Target, a type VI secretion protein: MKCLLMPFLALIVSGAYAQTLPDLTSFSEQQIFENWVQNRCIGKIADSKSLKDDAIASAAAWLEASNQPAGNFETADKVIDNLLNEKPGGNAPVGYQVLKCSLIANSDAIRSLGVQK

Starting binder, a nanobody (VHH): QVQLQESGGGLVQPGGSLRLSCAASGFTSSDYPMYWVRQAPEKGLEWVSTISPGGDMTYYKDSVKGRFTVSRDNAKNTLYLQMNSLKPEDAAQYYCATFALYNGVDSYYRGQGTQVTVSS

Co-folded model of the target and the binder:
């Protein structure tokens, strides 16, 4: 009786095919908090109703995923307002308000508010 | 100006029920998600429940899920929280809240609250 021998390594099909977006709850508490700040900030500056509504809904989704105390979000909302109204010494380009929201979300003022757990 | 006024708190025994109301005025409340938050003595503020602008999507903190029901009547600009099977740990000052735009000011608004006491 003849033996069959087919020694081929299967080509590994990696995750180059569809990768679903991460679940909101898979992010760290700090990432959730920063993402809330970014979306909340975009909602404050958006002129388009569709973008504003999307930012409002997006921020709500991040808030729902968070386990942080509500007071941290209340304080962060005031910090966003203060930083949006701040005239920095020319650090950020004028008129790039989406960029300013990213800078605010990554600021020391915001990062120091979040619960580190 | 934005106003949120809670009512319906009171003293109830464990296992009892209360229905909270929040009357919203001074803004188009139907455009915004609405929130219930609570604060127990010597505790921080805690998110309890969220309801979408249309009222079709709801969220609950795990500790109240199945016992509390959030709803809204957009024709009356009123938010509700039906609280059943109340436990001593549910005793708190309850607030309604939102992040909303009014007169060009996009801010956080929270009412003065209503007290829920659960005596054992």
């Amino acid at each position: 009786m003849k033996c069959l021998l087919m020694p081929f390594l299967a080509l590994i099909v990696s995750g180059a095919y569809a990768q679903t977006l991460p679940d909101l709850t898979s992010f760290s508490e700090q990432q959730i908090f920063e993402n809330w700040v970014q979306n909340r900030c975009i909602g404050k500056i958006a002129d388009s109703k569709s973008l504003k509504d999307d930012a409002i809904a997006s921020a709500a989704a991040w808030l729902e995923a968070s386990n942080q105390p509500a007071g941290n979000f209340e304080t962060a909302d005031k910090v966003i307002d203060n930083l949006l109204n701040e005239k920095p010494g020319g650090n950020a380009p004028v008129g790039y308000q989406v960029l300013k929201c990213s800078l605010i979300a990554n600021s020391d003022a915001i990062r120091s508010l979040g619960v580190q757990k | 100006q934005v106003q949120l006024q809670e009512s319906g708190g009171g003293l109830v025994q464990p296992g009892g029920s209360l229905r909270l109301s929040c009357a919203a005025s001074g803004f188009t409340s139907s455009d915004y998600p609405m929130y219930w938050v609570r604060q127990a003595p010597e505790k921080g503020l805690e998110w309890v429940s969220t309801i979408s602008p249309g009222g079709d999507m709801t969220y609950y903190k795990d500790s109240v899920k199945g016992r509390f029901t959030v709803s809204r009547d957009n024709a009356k600009n009123t938010l509700y929280l039906q609280m059943n099977s109340l436990k001593p740990e549910d005793a708190a000052q309850y607030y309604c809240a939102t992040f909303a735009l009014y007169n060009g000011v996009d801010s956080y608004y929270r009412g003065q609250g209503t007290q829920v006491t659960v005596s054992s």

The site lay mostly on target helices. It combined a nonpolar surface (Trp36, Ile56, Ala60, Leu63, Ala70, Phe73) with basic residues (Arg40, Lys44, Lys52) and acidic ones (Glu64, Glu74, Asp77). The starting nanobody met most of these charges with CDR3, while CDR1 rested on nonpolar side chains and CDR2 faced target Glu64. Its framework also took part, with Leu45 and Trp47 around target Ala70 and Arg110 paired with target Glu74.

All structures and binding outcomes here came from computer models of the complex, with nothing measured. Numbering is sequential along each chain and follows no antibody scheme. Each design was built on the best one so far, called the incumbent.

## Design 1: P33V+D106W

P33V+D106W was predicted to destabilize the complex severely, so the starting nanobody remained the incumbent. Binder Pro33 had rested on target Ile56 and Ala60. Binder Asp106 had formed salt bridges with target Arg40 and Lys52, plus backbone hydrogen bonds to Arg40 and Lys44. The variant could not be placed reliably. A bulky, neutral indole probably suited that basic patch poorly, although the valine may have contributed.

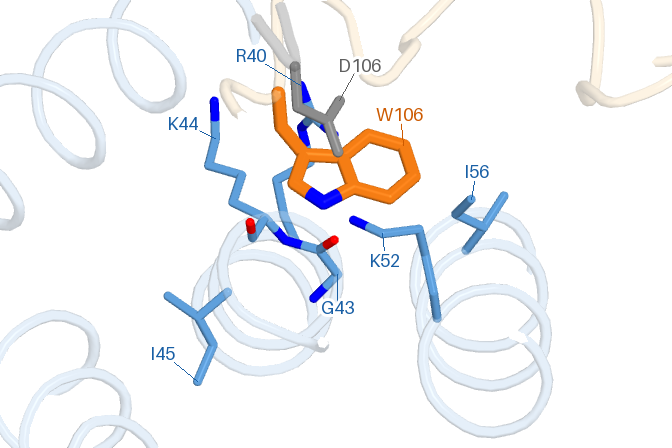
D106W laid onto the earlier pose near target Arg40, Lys44 and Lys52, with the old side chain gray, the new one orange and target residues blue. Dashes in these pictures mark polar contacts in a single prediction; some don't hold up in repeat predictions, and the text doesn't count them.

## Design 2: S29F+P33Y

With S29F+P33Y, the nanobody was more likely to bind, by the model, and became the incumbent. Binder Tyr33 kept proline's contacts with target Ile56 and Ala60 and added Ala57, while neighboring binder Tyr32 lost touch with Ile56. Binder position 29 made no lasting contact as serine or phenylalanine. Broader coverage of the helix by the ring was a plausible cause, but the swaps were not tested separately.

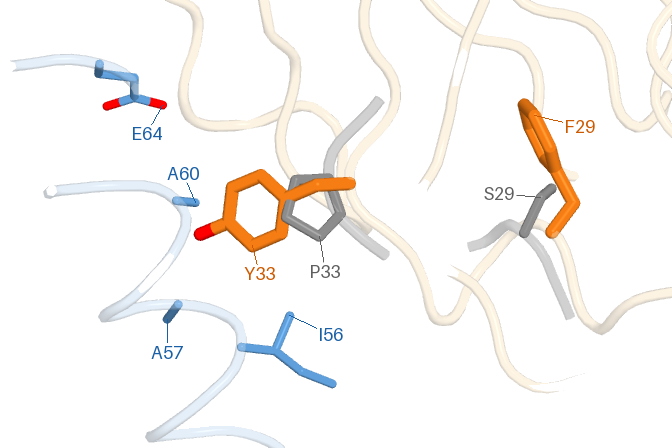
S29F+P33Y, shown with target Ile56, Ala57, Ala60 and Glu64.

## Design 3: D106R+Y108N

D106R+Y108N made binding far less likely, by the model, and was discarded. Binder Tyr108 had lain against target Glu74 and Asp77, hydrogen bonding to the first and, through its backbone, to the second. No dependable pose emerged for the variant. Arginine probably met repulsion where binder Asp106 had paired with target Arg40, and asparagine offered much less packing surface than tyrosine.

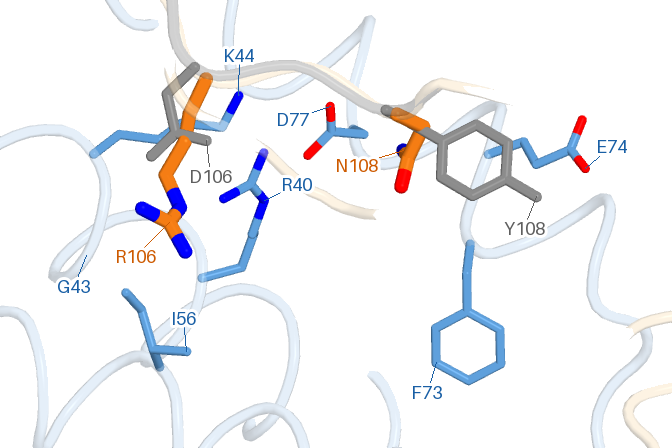
D106R+Y108N overlaid on the earlier pose, with target Arg40, Lys44, Glu74 and Asp77.

## Design 4: Y33F+Y108K

A large destabilization was predicted for Y33F+Y108K, and the incumbent stayed. The binding geometry became too uncertain to read. Phenylalanine retained the ring that had covered target Ile56, Ala57 and Ala60, making lysine the more drastic swap chemically. Its positive charge might have seemed a match for target Glu74 and Asp77, but it did not rescue this pair.

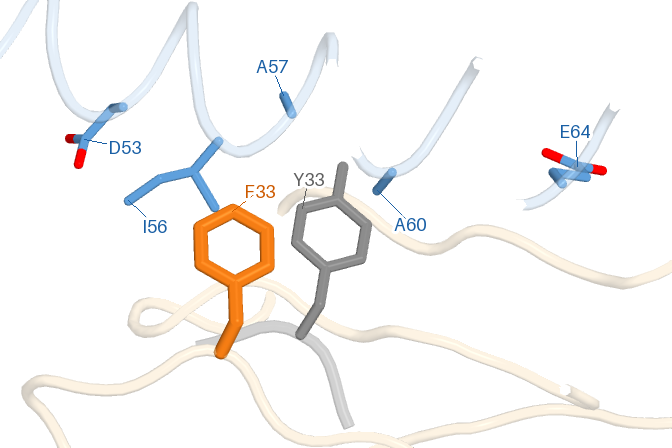
Y33F beside target Ile56, Ala57 and Ala60.

## Design 5: L101D

L101D was predicted to stabilize the complex and was carried forward. Binder Leu101 in CDR3 had no regular partner, whereas Asp101 lay against target Lys52 and formed a salt bridge with it. Binder Asp106 also regained its bridge to that lysine, and binder Tyr32 returned to target Ile56. The gain belonged to this one swap, most likely because it set a carboxylate beside an available positive charge.

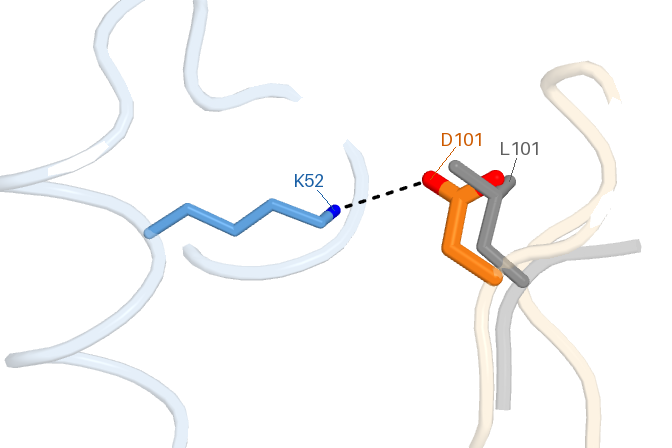
L101D next to target Lys52.

## Design 6: D106N

The model made D106N far less likely to bind than the incumbent, so aspartate stayed. Binder Asn106 preserved the backbone hydrogen bonds to target Arg40 and Lys44, but traded both salt bridges for a hydrogen bond to Arg40 and no longer packed against Lys44. Elsewhere, binder Tyr32 and Trp47 lost target Ile56 and Phe73, respectively, and binder Tyr59 lost its hydrogen bond to target Glu64. Since asparagine is nearly the same size as aspartate, the result pointed to charge.

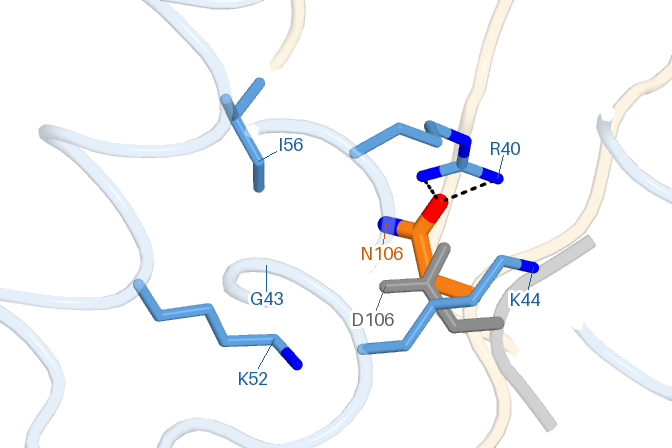
D106N among target Arg40, Lys44 and Lys52.

## Design 7: Y33P+M57S

Y33P+M57S left the predicted stability about the same, and neither swap was kept. Binder Pro33 touched only target Ile56, giving up Ala57 and Ala60, while binder position 57 had no consistent contact before or after. Either tyrosine's extra reach was worth little or the serine offset its loss.

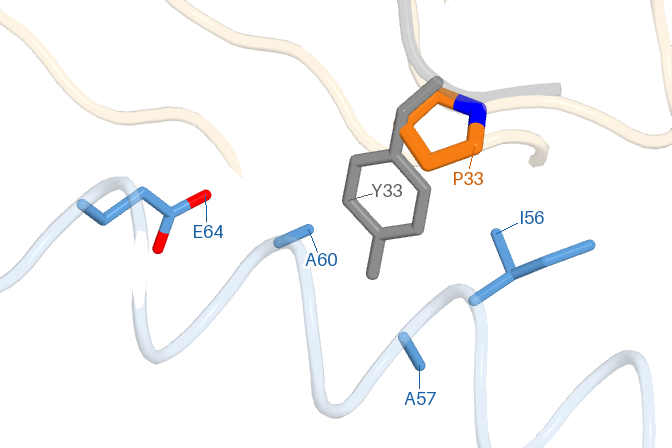
Y33P with target Ile56, Ala57 and Ala60.

## Design 8: D31E+Y108D

D31E+Y108D was predicted to destabilize the complex greatly and was dropped. Binder Asp31 had only grazed target Lys49, so suspicion fell mainly on position 108. Aspartate there removed the ring and would have brought negative charge toward target Glu74 and Asp77, though there was no trustworthy pose to confirm this.

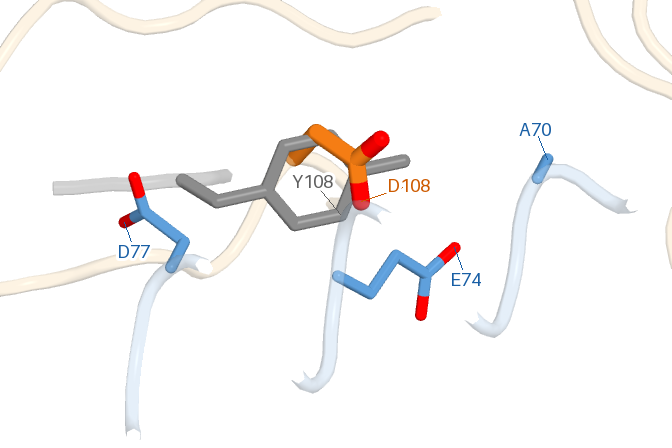
Y108D placed on the earlier pose near target Glu74 and Asp77.

## Design 9: Y32V+Y108M

By the model, Y32V+Y108M was less likely to bind, and the incumbent held. Binder Val32 lost tyrosine's contact with target Ile56. Binder Met108 still touched target Glu74 and kept the backbone bond to Asp77, but lacked the hydrogen bond to Glu74 and the packing against Asp77. Binder Asp101 also parted from target Lys52. Methionine appeared to replace only part of what the ring had provided.

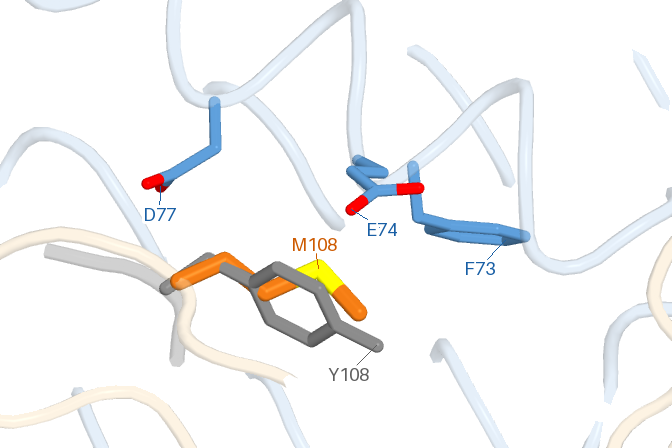
Y108M alongside target Phe73, Glu74 and Asp77.

## Design 10: F99W+D101N

F99W+D101N sharply destabilized the modeled complex and was not kept. Binder Phe99 had nestled against target Trp36, Arg40 and Asp77; tryptophan kept the first two and exchanged Asp77 for Leu63. Neutral binder Asn101 let go of target Lys52, and binder Tyr32, Trp47 and Tyr59 also lost contacts. The larger ring, the missing charge or both could have unsettled the interface.

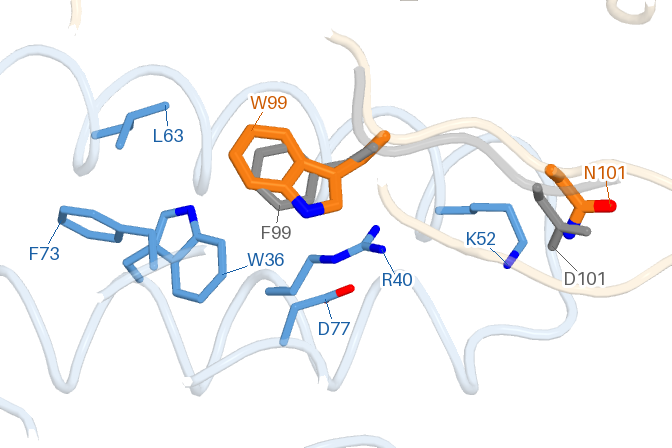
F99W+D101N with target Trp36, Arg40, Lys52, Leu63 and Asp77.

## Design 11: F99Q+Y108K

Binding was far less likely with F99Q+Y108K, by the model, which left the incumbent in place. Both binder rings that had leaned on target Asp77 gave way to flexible, polar chains, and no convincing pose was found. Lost aromatic packing was a reasonable explanation, without showing which position mattered more.

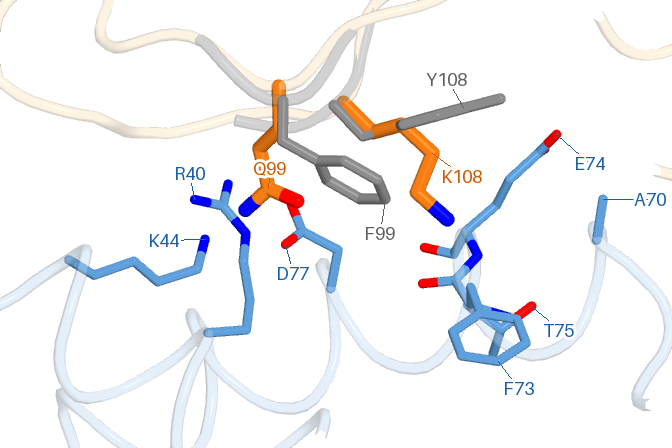
F99Q+Y108K superimposed on the earlier pose, with target Arg40, Phe73, Glu74 and Asp77.

## Design 12: F99I+Y108H

F99I+Y108H was predicted to destabilize the complex heavily and was set aside. The new contacts could not be established. Isoleucine stayed hydrophobic but lacked the flat face that had met target Trp36 and Arg40, and histidine offered target Glu74 a smaller ring. Broad chemical resemblance was apparently insufficient at one or both positions.

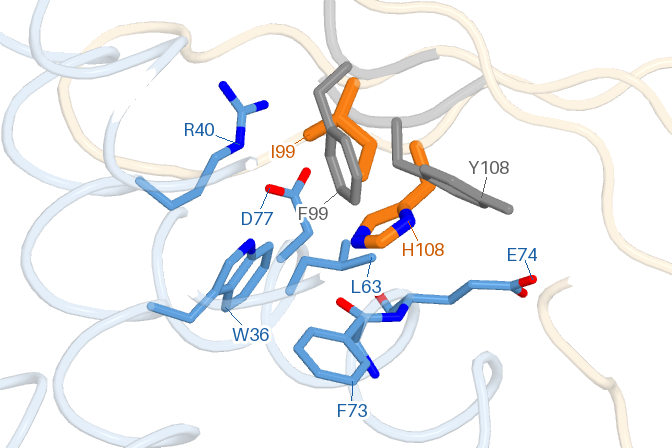
F99I+Y108H on the earlier pose, near target Trp36, Arg40, Glu74 and Asp77.

## Design 13: D106E

D106E left the nanobody far less likely to bind, by the model, and was rejected. Glutamate preserved the charge that had paired with target Arg40 and Lys52, yet the variant had no well-defined pose. Its extra methylene may have prevented the salt bridges and backbone hydrogen bonds from forming together. Taken with D106N, this suggested that length and charge both mattered.

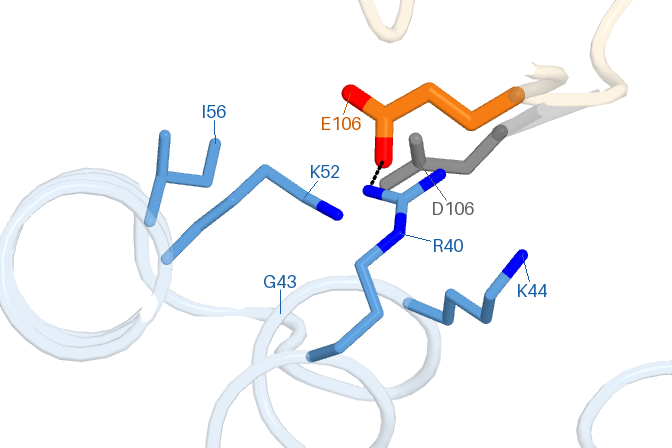
D106E beside target Arg40, Lys44 and Lys52.

## Design 14: Y33K

The prediction for Y33K was a strongly destabilized complex, so tyrosine stayed. Binder Tyr33 had covered target Ile56, Ala57 and Ala60, and the lysine variant could not be positioned with confidence. Those nonpolar side chains offered nothing to compensate for burying a charge, which could explain why proline was tolerated and lysine was not.

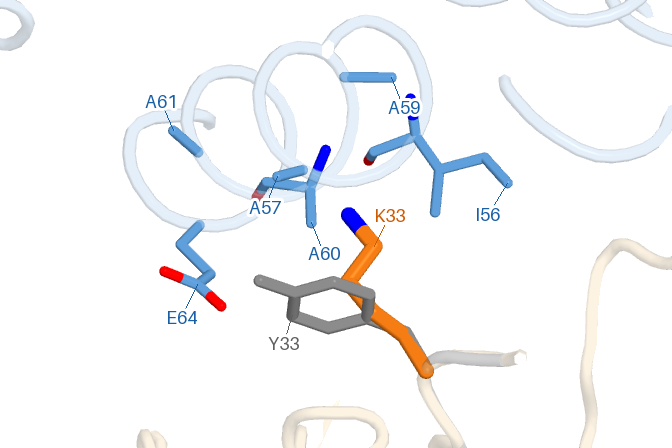
Y33K laid over the earlier pose, with target Ile56, Ala57, Ala60 and Glu64.

## Design 15: Y33P+Y108L

Y33P+Y108L was much less likely to bind, by the model, and went no further. Binder Pro33 held target Ile56 and Ala60 but lost Ala57. Binder Leu108 merely touched target Glu74, with both hydrogen bonds and the Asp77 packing gone. Binder Arg110 lost its salt bridge to Glu74, and binder Asp101 stopped packing against target Lys52. Because proline had been tolerated in design 7, leucine was the likelier cause.

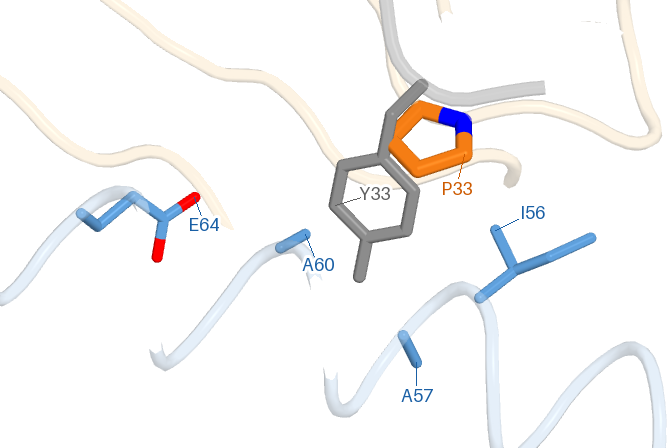
Y33P near target Ile56, Ala57, Ala60 and Glu64.

## Design 16: F99N

F99N was predicted to destabilize the complex by a wide margin, and the incumbent stood. No reliable arrangement of the two proteins emerged. A small polar amide probably could not fill the space binder Phe99 had occupied against target Trp36, Arg40 and Asp77. Unlike the earlier pairs, this swap isolated the importance of position 99.

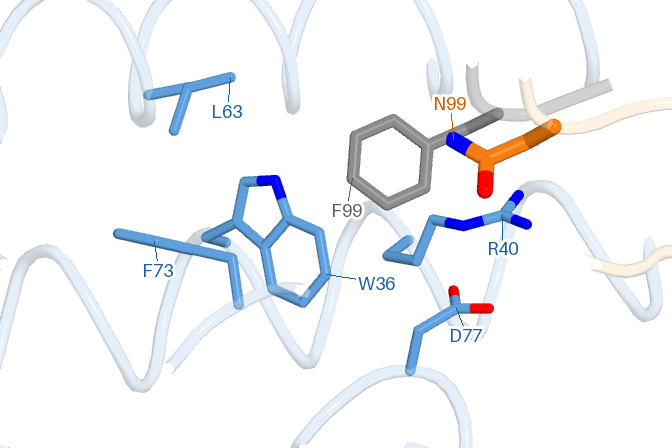
F99N among target Trp36, Arg40, Leu63 and Asp77.

## Design 17: D106E+Y108H

With D106E+Y108H, modeled binding became far less likely, and both swaps were dropped. The original residues had linked CDR3 to target Arg40, Lys44 and Lys52 and to target Glu74 and Asp77; the variant's pose was unresolved. D106E alone had already caused a large predicted loss, so little could be concluded about histidine.

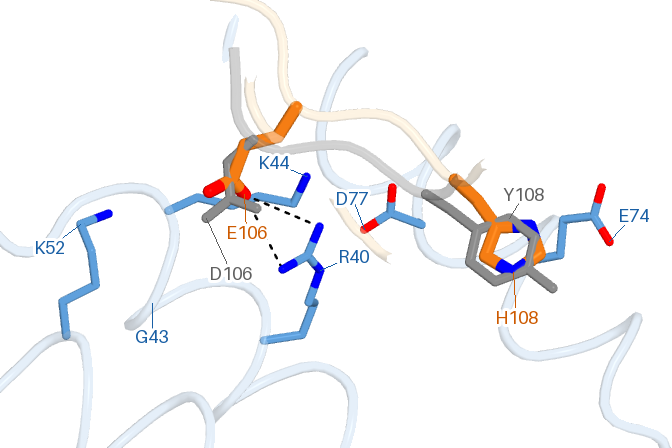
D106E+Y108H with target Arg40, Lys44, Lys52, Glu74 and Asp77.

## Design 18: M57S+V105K

M57S+V105K was predicted to stabilize the complex and gave a new incumbent. Neither binder position, 57 in CDR2 or 105 in CDR3, engaged the target consistently before or after, so the contacts did not explain the gain. Both swaps replaced hydrophobic side chains with more polar ones, and neither could be credited alone.

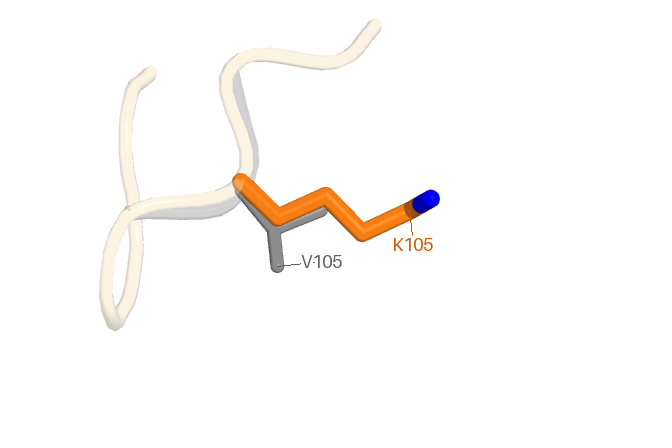
V105K, with no target residue close enough to be drawn.

## Design 19: Y33A+Y108L

Y33A+Y108L was far less likely to bind than the incumbent, by the model, and was not adopted. The model settled on no clear pose. Alanine removed the ring over target Ile56, Ala57 and Ala60, and leucine removed the ring and hydroxyl beside target Glu74, plausibly weakening two parts of the interface at once.

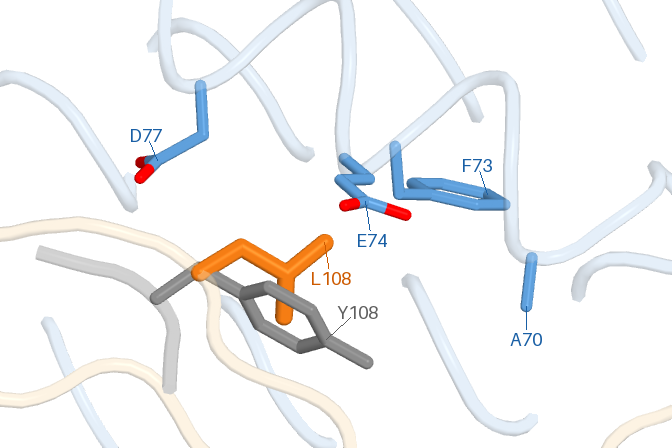
Y108L beside target Phe73, Glu74 and Asp77.

## The overall picture

The best variant was design 18, which carried S29F+P33Y+M57S+L101D+V105K. By the model, it was far more likely to bind than the starting nanobody, and its interface was predicted with confidence.

Final sequence: QVQLQESGGGLVQPGGSLRLSCAASGFTFSDYYMYWVRQAPEKGLEWVSTISPGGDSTYYKDSVKGRFTVSRDNAKNTLYLQMNSLKPEDAAQYYCATFADYNGKDSYYRGQGTQVTVSS

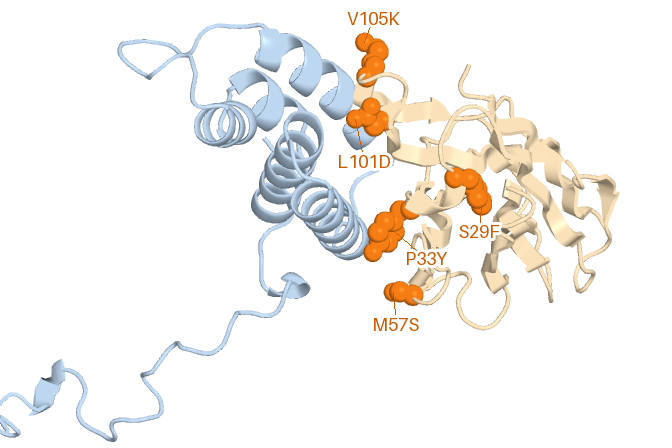
The whole final complex, with the target pale blue, the binder pale orange and side chains that differ from the start as orange spheres.

Against this target, the predictions favored a CDR3 combining short acidic side chains with aromatic rings. Binder Asp106 served target Arg40, Lys44 and Lys52, and binder Asp101 added a second salt bridge to Lys52. Binder Phe99 fitted against target Trp36, Arg40 and Asp77, and binder Tyr108 against target Glu74 and Asp77. Every design lacking Tyr108 fared worse, although each carried a second swap.

In CDR1, the predictions favored an uncharged packing residue at position 33, with tyrosine in the best design and proline tolerated. Binder Tyr32 supported it on target Ile56. Binder Tyr35, Leu45, Trp47, Thr50, Tyr59 and Arg110 completed the interface but were never varied.

The changes to avoid, by the model, were neutralizing or lengthening binder Asp106, putting lysine at position 33, and replacing the rings at 99 and 108, even where a new charge looked complementary to the target.